# Reading the interface between a minibinder and a lipoprotein

The target is a lipoprotein, or possibly one domain of it: MKREIITIGENGKVHIPTTPVWMSACEIATLFGVFSGKVSSHIKSILKEGLLREDEVMQTLSFKGGAVDLYNLEMITMLSFRFPSPQAKLFRKWIISKLIEKKILFSPLIVHHSKHGWWN

The starting design is a minibinder of 64 residues: MSEEERRQRMSSLMMSMVIDELLAFEESEESEESEGKKIDPEVLILLIFIIRFLQELGNLNEDN

Backbone model:
Amino acid sequence: MKREIITIGENGKVHIPTTPVWMSACEIATLFGVFSGKVSSHIKSILKEGLLREDEVMQTLSFKGGAVDLYNLEMITMLSFRFPSPQAKLFRKWIISKLIEKKILFSPLIVHHSKHGWWN
Amino acid sequence: MSEEERRQRMSSLMMSMVIDELLAFEESEESEESEGKKIDPEVLILLIFIIRFLQELGNLNEDN
């Protein structure tokens, strides 16, 4: 089955796959509008700094005649803060909006209303 | 206060702190006064923890 990846549409809308995200350095470079060499360099820096563990954020996909390293959403998110590109800014703003949306779902006020029941 | 309720309250506070720092970062990047604010690595680590948690719950798979 073909891997689905994160894209940013022409209207600036971020599209996240329903499947777990795994993207190559080249695909991440396209997402953020930067050179793949810069992506690879920052990945090495992030791992060296100990911010993420390689065995938790990377996997290698093997093909006939080659292999490619794939990185998950945690690495992609960290990378978005390394680039000043408009695409990286759009991705970061999408992250913030998701945190705000999901914060409401974990609010103590929402939990307390649920415990009071639904009959009123 | 139950253990689950205390955990959820602390998670909400942590998420609010992370959101506030990220908003401040984005505001400083839009300012022409400076090169922008650098994000504290501790905040980035907390962000990644939150994202991992939300992914395990399946709460990130919505189109915006």

The site is mostly helical. The binder's two helices cover a nonpolar surface that includes target Leu73, Met78, Phe81, Ile96, Leu99 and Phe106, with salt bridges to target Glu56, Glu74, Arg92 and Lys93. The binder ends in a loop, its tail, which passes target Lys98 and Lys102.

Every structure and outcome here comes from computation, not from an assay. Each mutant is made from the best design so far, called the baseline, and compared with it.

## The tail and the two helices

Is N59H with N64W predicted to enhance affinity, reduce it or leave it alone? It leaves it about the same. In the tail, Asn59 lies against target Lys102 and makes a backbone hydrogen bond to it, whereas His59 finds no lasting partner. Binder Asn64 only grazes target Val14, and the larger Trp64 settles nowhere on the target. The Asn59 contact therefore seems dispensable, and the starting design remains the baseline.

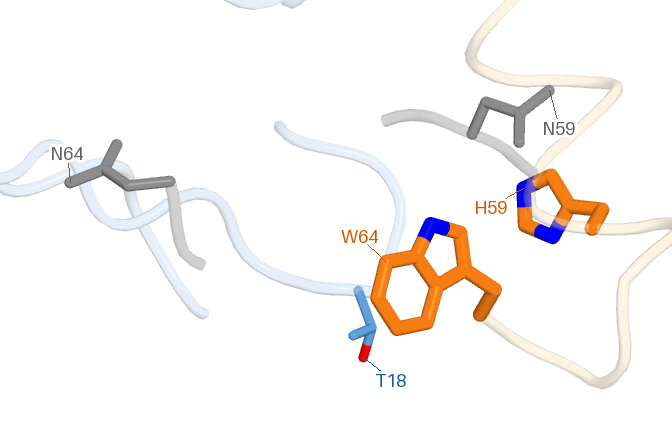
N59H and N64W near target Thr18, with the old binder laid onto the new pose, old side chains in gray, new ones in orange and target residues in blue. Here and below, any dashes link polar atoms that lie close in one sampled model; the description keeps to bonds found in a majority of the models.

If we make L44Y and I48N, do we lose predicted affinity? Yes, it falls steeply. On the binder's second helix, Leu44 rests on target Met78 and Phe81, while Ile48 fits among target Leu52, Glu74, Thr77 and Met78. The mutant cannot be placed reliably on the target at all. Tyrosine may crowd this oily patch, and asparagine may bury a polar group without a partner, but either swap could be responsible.

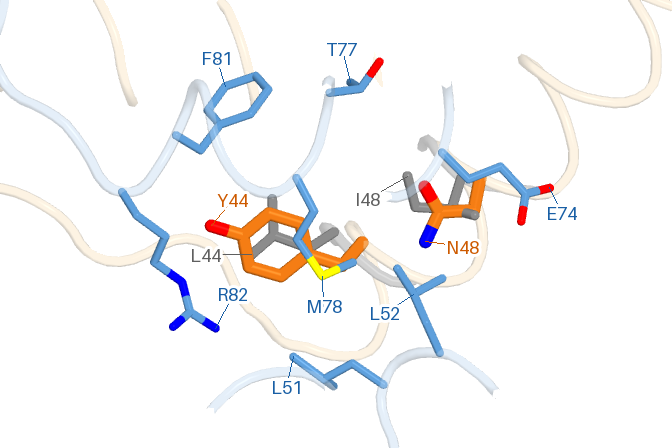
L44Y and I48N beside target Leu52, Glu74, Thr77, Met78 and Phe81.

Is the S12L mutant expected to be a stronger or weaker binder than the baseline? Neither, it is about on par. Ser12, on the first helix, just brushes target Lys103 and Phe106. Leucine lies against both and reaches target Ser107, while binder Met15 picks up target Lys102. The added contact brings no clear benefit, so the swap is not kept.

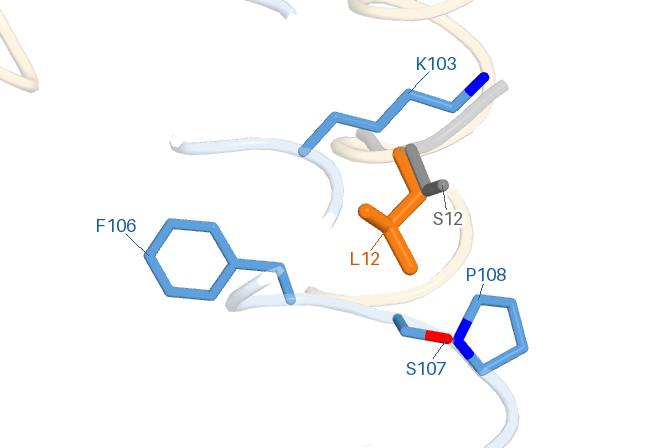
S12L beside target Lys103, Phe106, Ser107 and Pro108.

Following E29W and E30T, how does modelled binding compare with the baseline? It is comparable. These first-helix glutamates form salt bridges, Glu29 with target Arg92 and Glu30 with target Lys93. Trp29 instead spreads over target Phe81 through Pro84 and Arg92, while Thr30 makes no stable contact. Binder Asn59 also loses its hydrogen bond to target Lys102. New packing may offset the lost bonds, or those bonds may be worth little. The baseline stays.

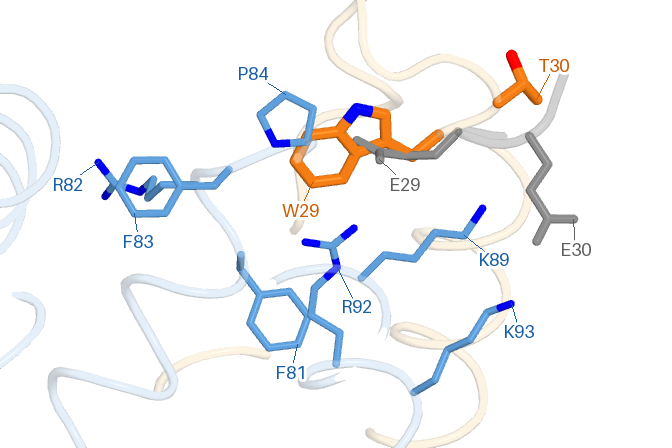
E29W and E30T with target Phe81 through Pro84, Lys89, Arg92 and Lys93.

## The tail and the second helix

With N59L and L60M, would the binder be expected to hold the target more firmly? Yes, more firmly. Leu59 gives up the backbone hydrogen bond to target Lys102 but still leans on that residue and adds target Leu105. Binder Leu60 touches target Lys98, and Met60 extends that contact to target Trp94. A flexible, sulfur-containing side chain suits an aromatic ring, so better nonpolar packing is a plausible cause, though this pair alone cannot divide the credit. Both swaps enter the baseline.

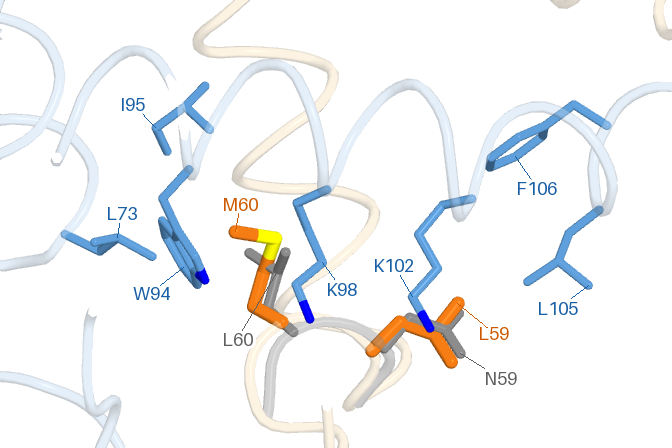
N59L and L60M among target Trp94, Lys98, Lys102 and Leu105.

Does M60F with N61S count as enhancing, reducing or neutral for computed affinity? It counts as reducing. Phe60 meets target Leu73, Trp94 and Ile95 but lacks methionine's contact with target Lys98. Binder Asn61 rests on target Thr18 and hydrogen-bonds to its backbone, whereas the shorter Ser61 hardly reaches it. Binder Ile48 also loses target Thr77. The rigid ring, the missing hydrogen bond or both could explain the decline.

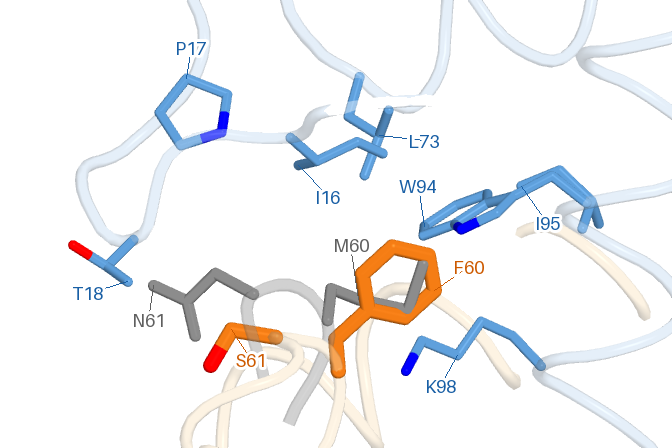
M60F and N61S with target Thr18, Leu73, Trp94, Ile95 and Lys98.

Do I45V and F53V cost us predicted affinity? No, it is kept. In the baseline's second helix, Ile45 only skims target Leu51, and Phe53 lies against target Phe106. Neither valine keeps a steady hold on the target, while binder Glu30 gains a salt bridge to target Lys89. The two contacts appear peripheral, but trimming them offers no advantage, and the baseline is unchanged.

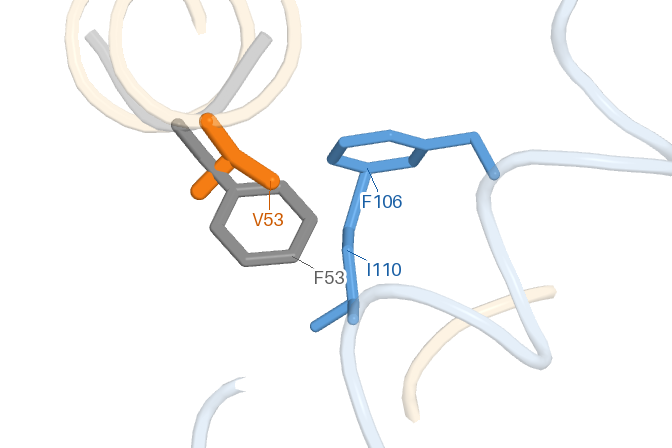
F53V near target Phe106 and Ile110.

Is the I48V mutant modelled as stronger or weaker than the baseline? Neither, the two are about level. Valine, one carbon smaller, keeps target Leu52 and Glu74 but lets go of Thr77 and Met78. Binder position 48 thus seems to tolerate a smaller nonpolar side chain, which leaves open whether it would accept a polar one. Ile48 stays.

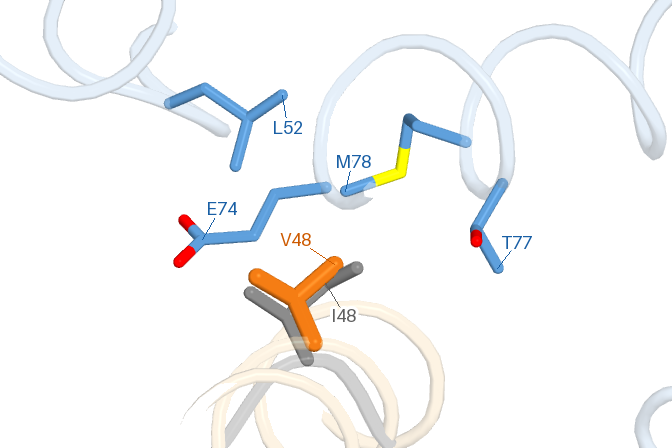
I48V among target Leu52, Glu74, Thr77 and Met78.

After M60Y, how does the binder compare with the baseline? It is predicted to bind far worse. Tyr60 keeps target Trp94 and reaches target Ile16, but leaves Lys98. On the second helix, Arg52 stops packing against target Glu74, and Gln55 loses target Leu73. A stiff ring with a polar tip may fit here only by disturbing the neighbouring helix.

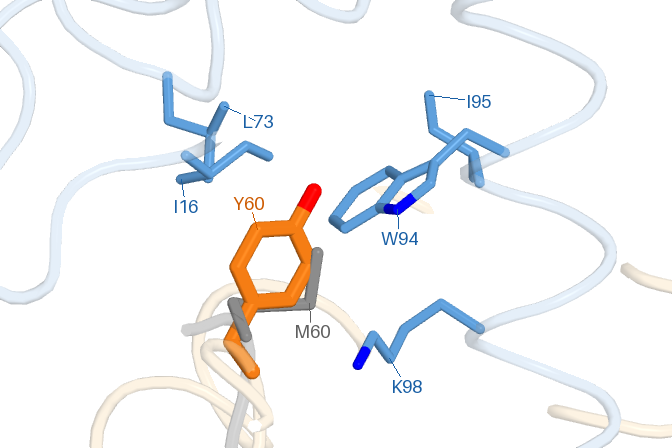
M60Y with target Ile16, Leu73, Trp94, Ile95 and Lys98.

Would M60R give the binder a firmer predicted grip? No, a much looser one. Where Met60 nestles against target Trp94 and Lys98, the arginine mutant has no dependable pose from which to read contacts. Arginine is long and flexible too, so the likely trouble is its positive charge, brought into a largely nonpolar spot beside a lysine.

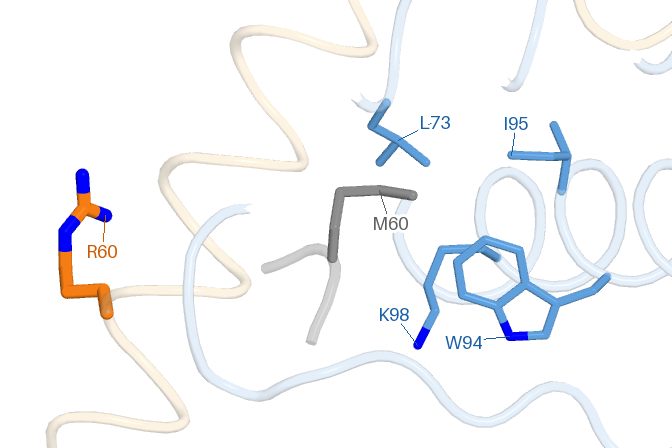
M60R, with the mutant laid onto the earlier design's pose, near target Leu73, Trp94, Ile95 and Lys98.

Should L59W with E62Y be classed as raising, lowering or preserving modelled affinity? As lowering it. Trp59 retains leucine's contacts with target Lys102 and Leu105 and adds Phe106. Binder Glu62 has no regular partner, and Tyr62 merely grazes target Lys102. These contacts do not explain the loss, and neither swap is kept.

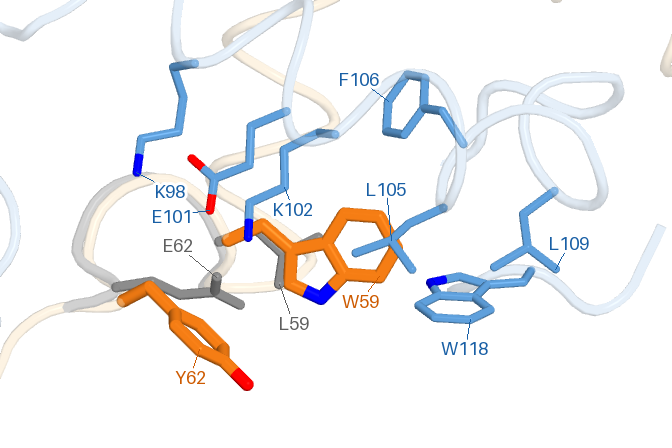
L59W and E62Y near target Lys98, Lys102, Leu105 and Phe106.

If we introduce F53Y and L54K, does computed affinity suffer? Yes, severely. Tyr53 loses the contact with target Phe106, Lys54 remains against target Lys102 but also loses Phe106, and binder Asn61 slips off target Thr18. Since the earlier Val53 mutant sheds its Phe106 contact harmlessly, suspicion falls on Lys54, which replaces a nonpolar side chain with a positive one beside a target lysine. Neither swap is tested alone, however.

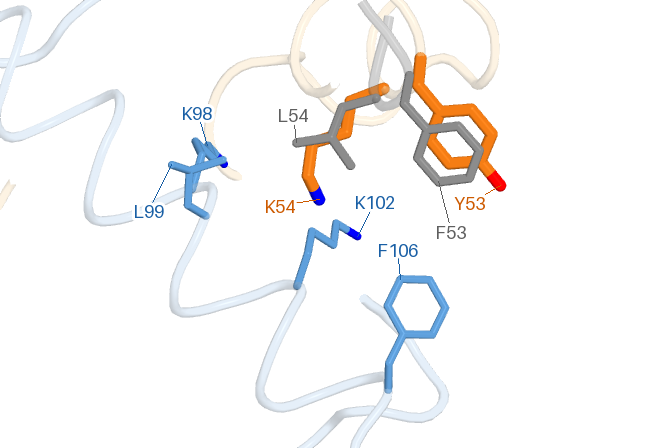
F53Y and L54K beside target Lys98, Leu99, Lys102 and Phe106.

Is M60L predicted to make a stronger or weaker binder? A weaker one. Restoring the original leucine leaves only glancing contact with target Leu73, Trp94 and Lys98, and a new hydrogen bond from binder Asn61 to the backbone of target Pro17 does not make up for it. Because Leu59 is still present, this mutant shows that Met60 contributes in its own right. Its unbranched chain probably reaches where branched leucine cannot, and it stays in the baseline.

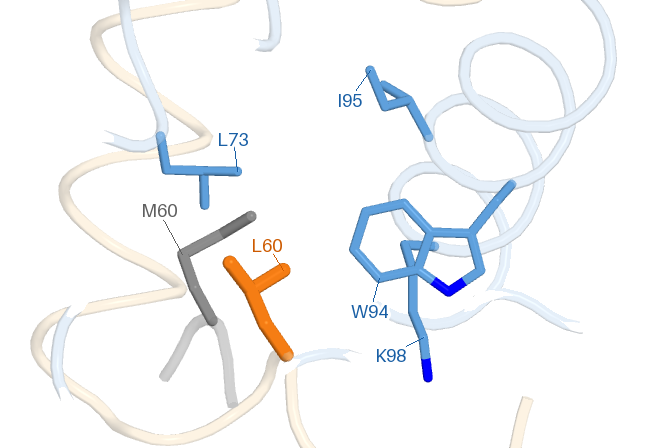
M60L among target Leu73, Trp94, Ile95 and Lys98.

## Polar positions around the interface

Following Q8V and E26R, how does expected binding compare with the baseline? It is much the same. On the first helix, Val8 rests on target Phe106, which Gln8 only brushes. Arg26 gives up glutamate's salt bridge with target Arg92 and lies against target Ile96, while binder Glu29 gains contact with target Lys89. Even a charge reversal is tolerated in this pair, again suggesting that no single salt bridge on this helix is decisive. Neither swap is carried forward.

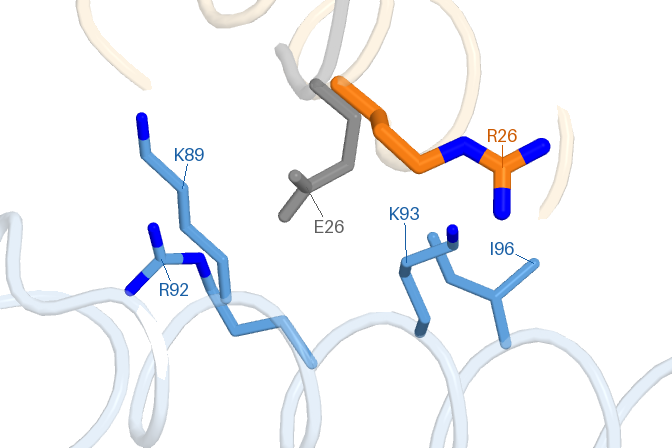
E26R near target Lys89, Arg92, Lys93 and Ile96.

Given E62S, would the binder be predicted to hold on more firmly? Yes, it would. Glu62 has no lasting contact, but Ser62 hydrogen-bonds to the backbone of target Val14 and Ile16, lies against target His15 and pairs its own backbone with that of Ile16. Elsewhere, binder Leu59 gains a backbone hydrogen bond to target Lys98 and binder Glu30 a salt bridge to target Lys89, although binder Ile48 loses target Thr77. A small hydroxyl side chain plausibly lets the tail draw close to the target's strand. Ser62 joins the baseline.

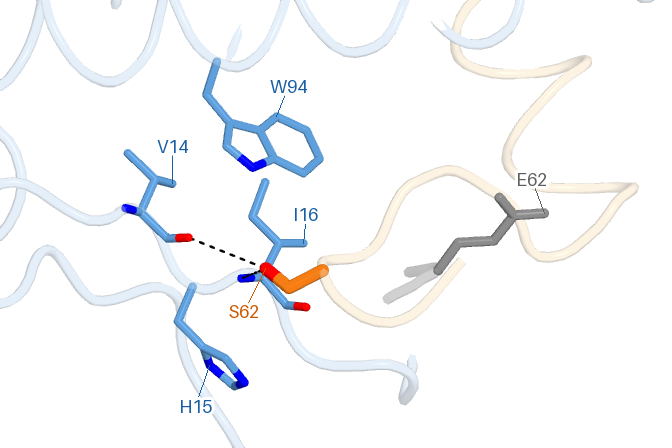
E62S, with the old binder laid onto the new pose, beside target Val14, His15, Ile16 and Trp94.

Is S12L with Q55E favorable, unfavorable or neutral for predicted affinity? It is unfavorable. Binder Ser12 now rests on target Phe106, whereas Leu12 only skims it and its neighbours. Glu55 keeps glutamine's contact with target Leu73 but brings a negative charge close to target Glu74. The second helix gains some packing, yet the tail loses hydrogen bonds to target Lys98 and Val14. Charge repulsion is a reasonable suspect, and the pair is dropped.

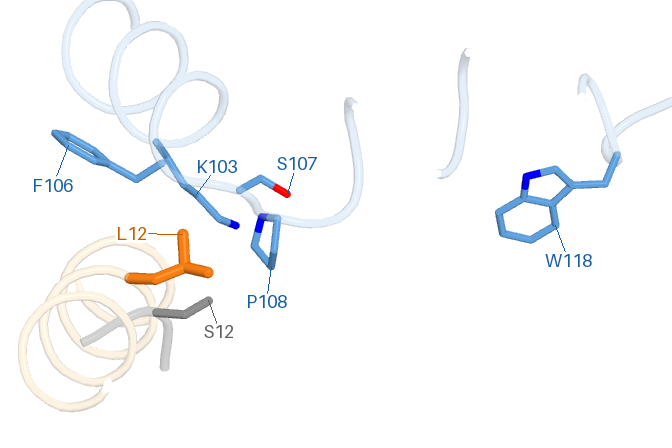
S12L in the mutant that also carries Q55E, near target Lys103, Phe106, Ser107 and Pro108.

On this baseline, is S12L alone computed to bind more strongly or more weakly? Neither, it is about even. Leu12 covers target Lys103 and Ser107 as well as Phe106, and binder Gln8 gains a hydrogen bond to the Phe106 backbone. Against that, binder Met15 loses target Leu99 and Phe106, and binder Leu59 loses its bond to target Lys98. The swap is not kept, but its neutrality points to Q55E as the likely source of the previous decline.

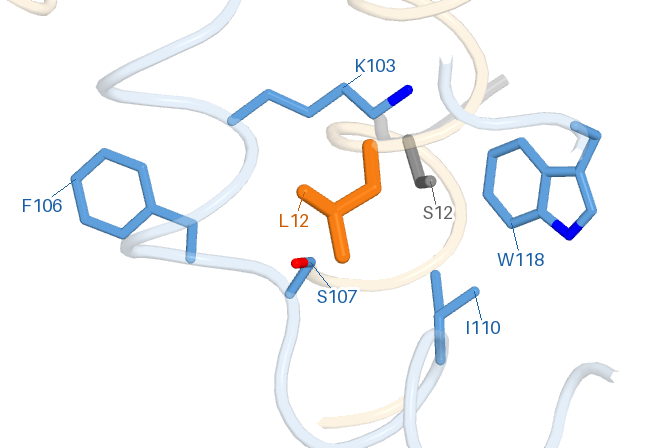
S12L alone beside target Lys103, Phe106, Ser107 and Ile110.

## The whole interface

The best design carries N59L, L60M and E62S: MSEEERRQRMSSLMMSMVIDELLAFEESEESEESEGKKIDPEVLILLIFIIRFLQELGLMNSDN

It is predicted to bind far better than the starting design, and its interface is modelled with confidence.

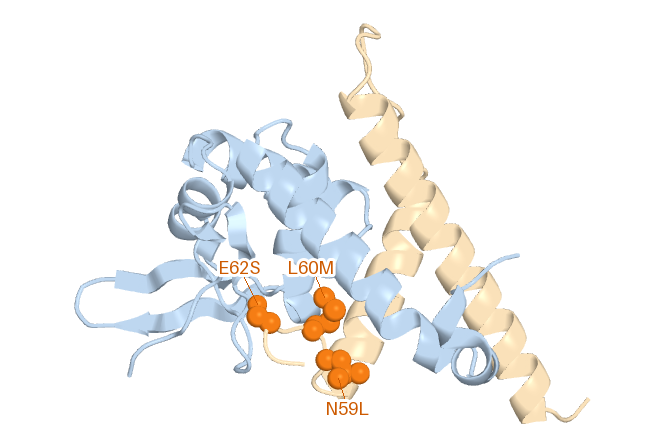
The final complex, with the target in pale blue, the binder in pale orange and the side chains changed by N59L, L60M and E62S as orange spheres.

What does this target want from a binder? The predictions favor a nonpolar helical face, with binder Met15, Ile19, Leu22, Leu44, Leu47, Ile48 and Ile51 covering the surface around target Leu73, Met78, Phe81, Ile96 and Leu99. Most of these positions are supported by their contacts alone, though position 48 is shown to accept valine. Extra bulk at binder position 12 brings no predicted gain, and the salt bridges from positions 26, 29 and 30 appear replaceable.

The clearest preferences lie in the binder's tail. The predictions favor flexible, uncharged methionine at 60, against target Trp94 and Lys98, and small, hydrogen-bonding serine at 62, along the backbone of target Val14 to Ile16. Leucine suits position 59, although its own share is unresolved.

They disfavor leucine at 60, and tyrosine or arginine far more so. With less certainty, since these swaps come in pairs, they also argue against phenylalanine at 60 with serine at 61, large aromatics at 59 and 62, more polar side chains at 44 and 48, and like charges placed together, as with lysine at 54 beside target Lys102 or glutamate at 55 beside target Glu74.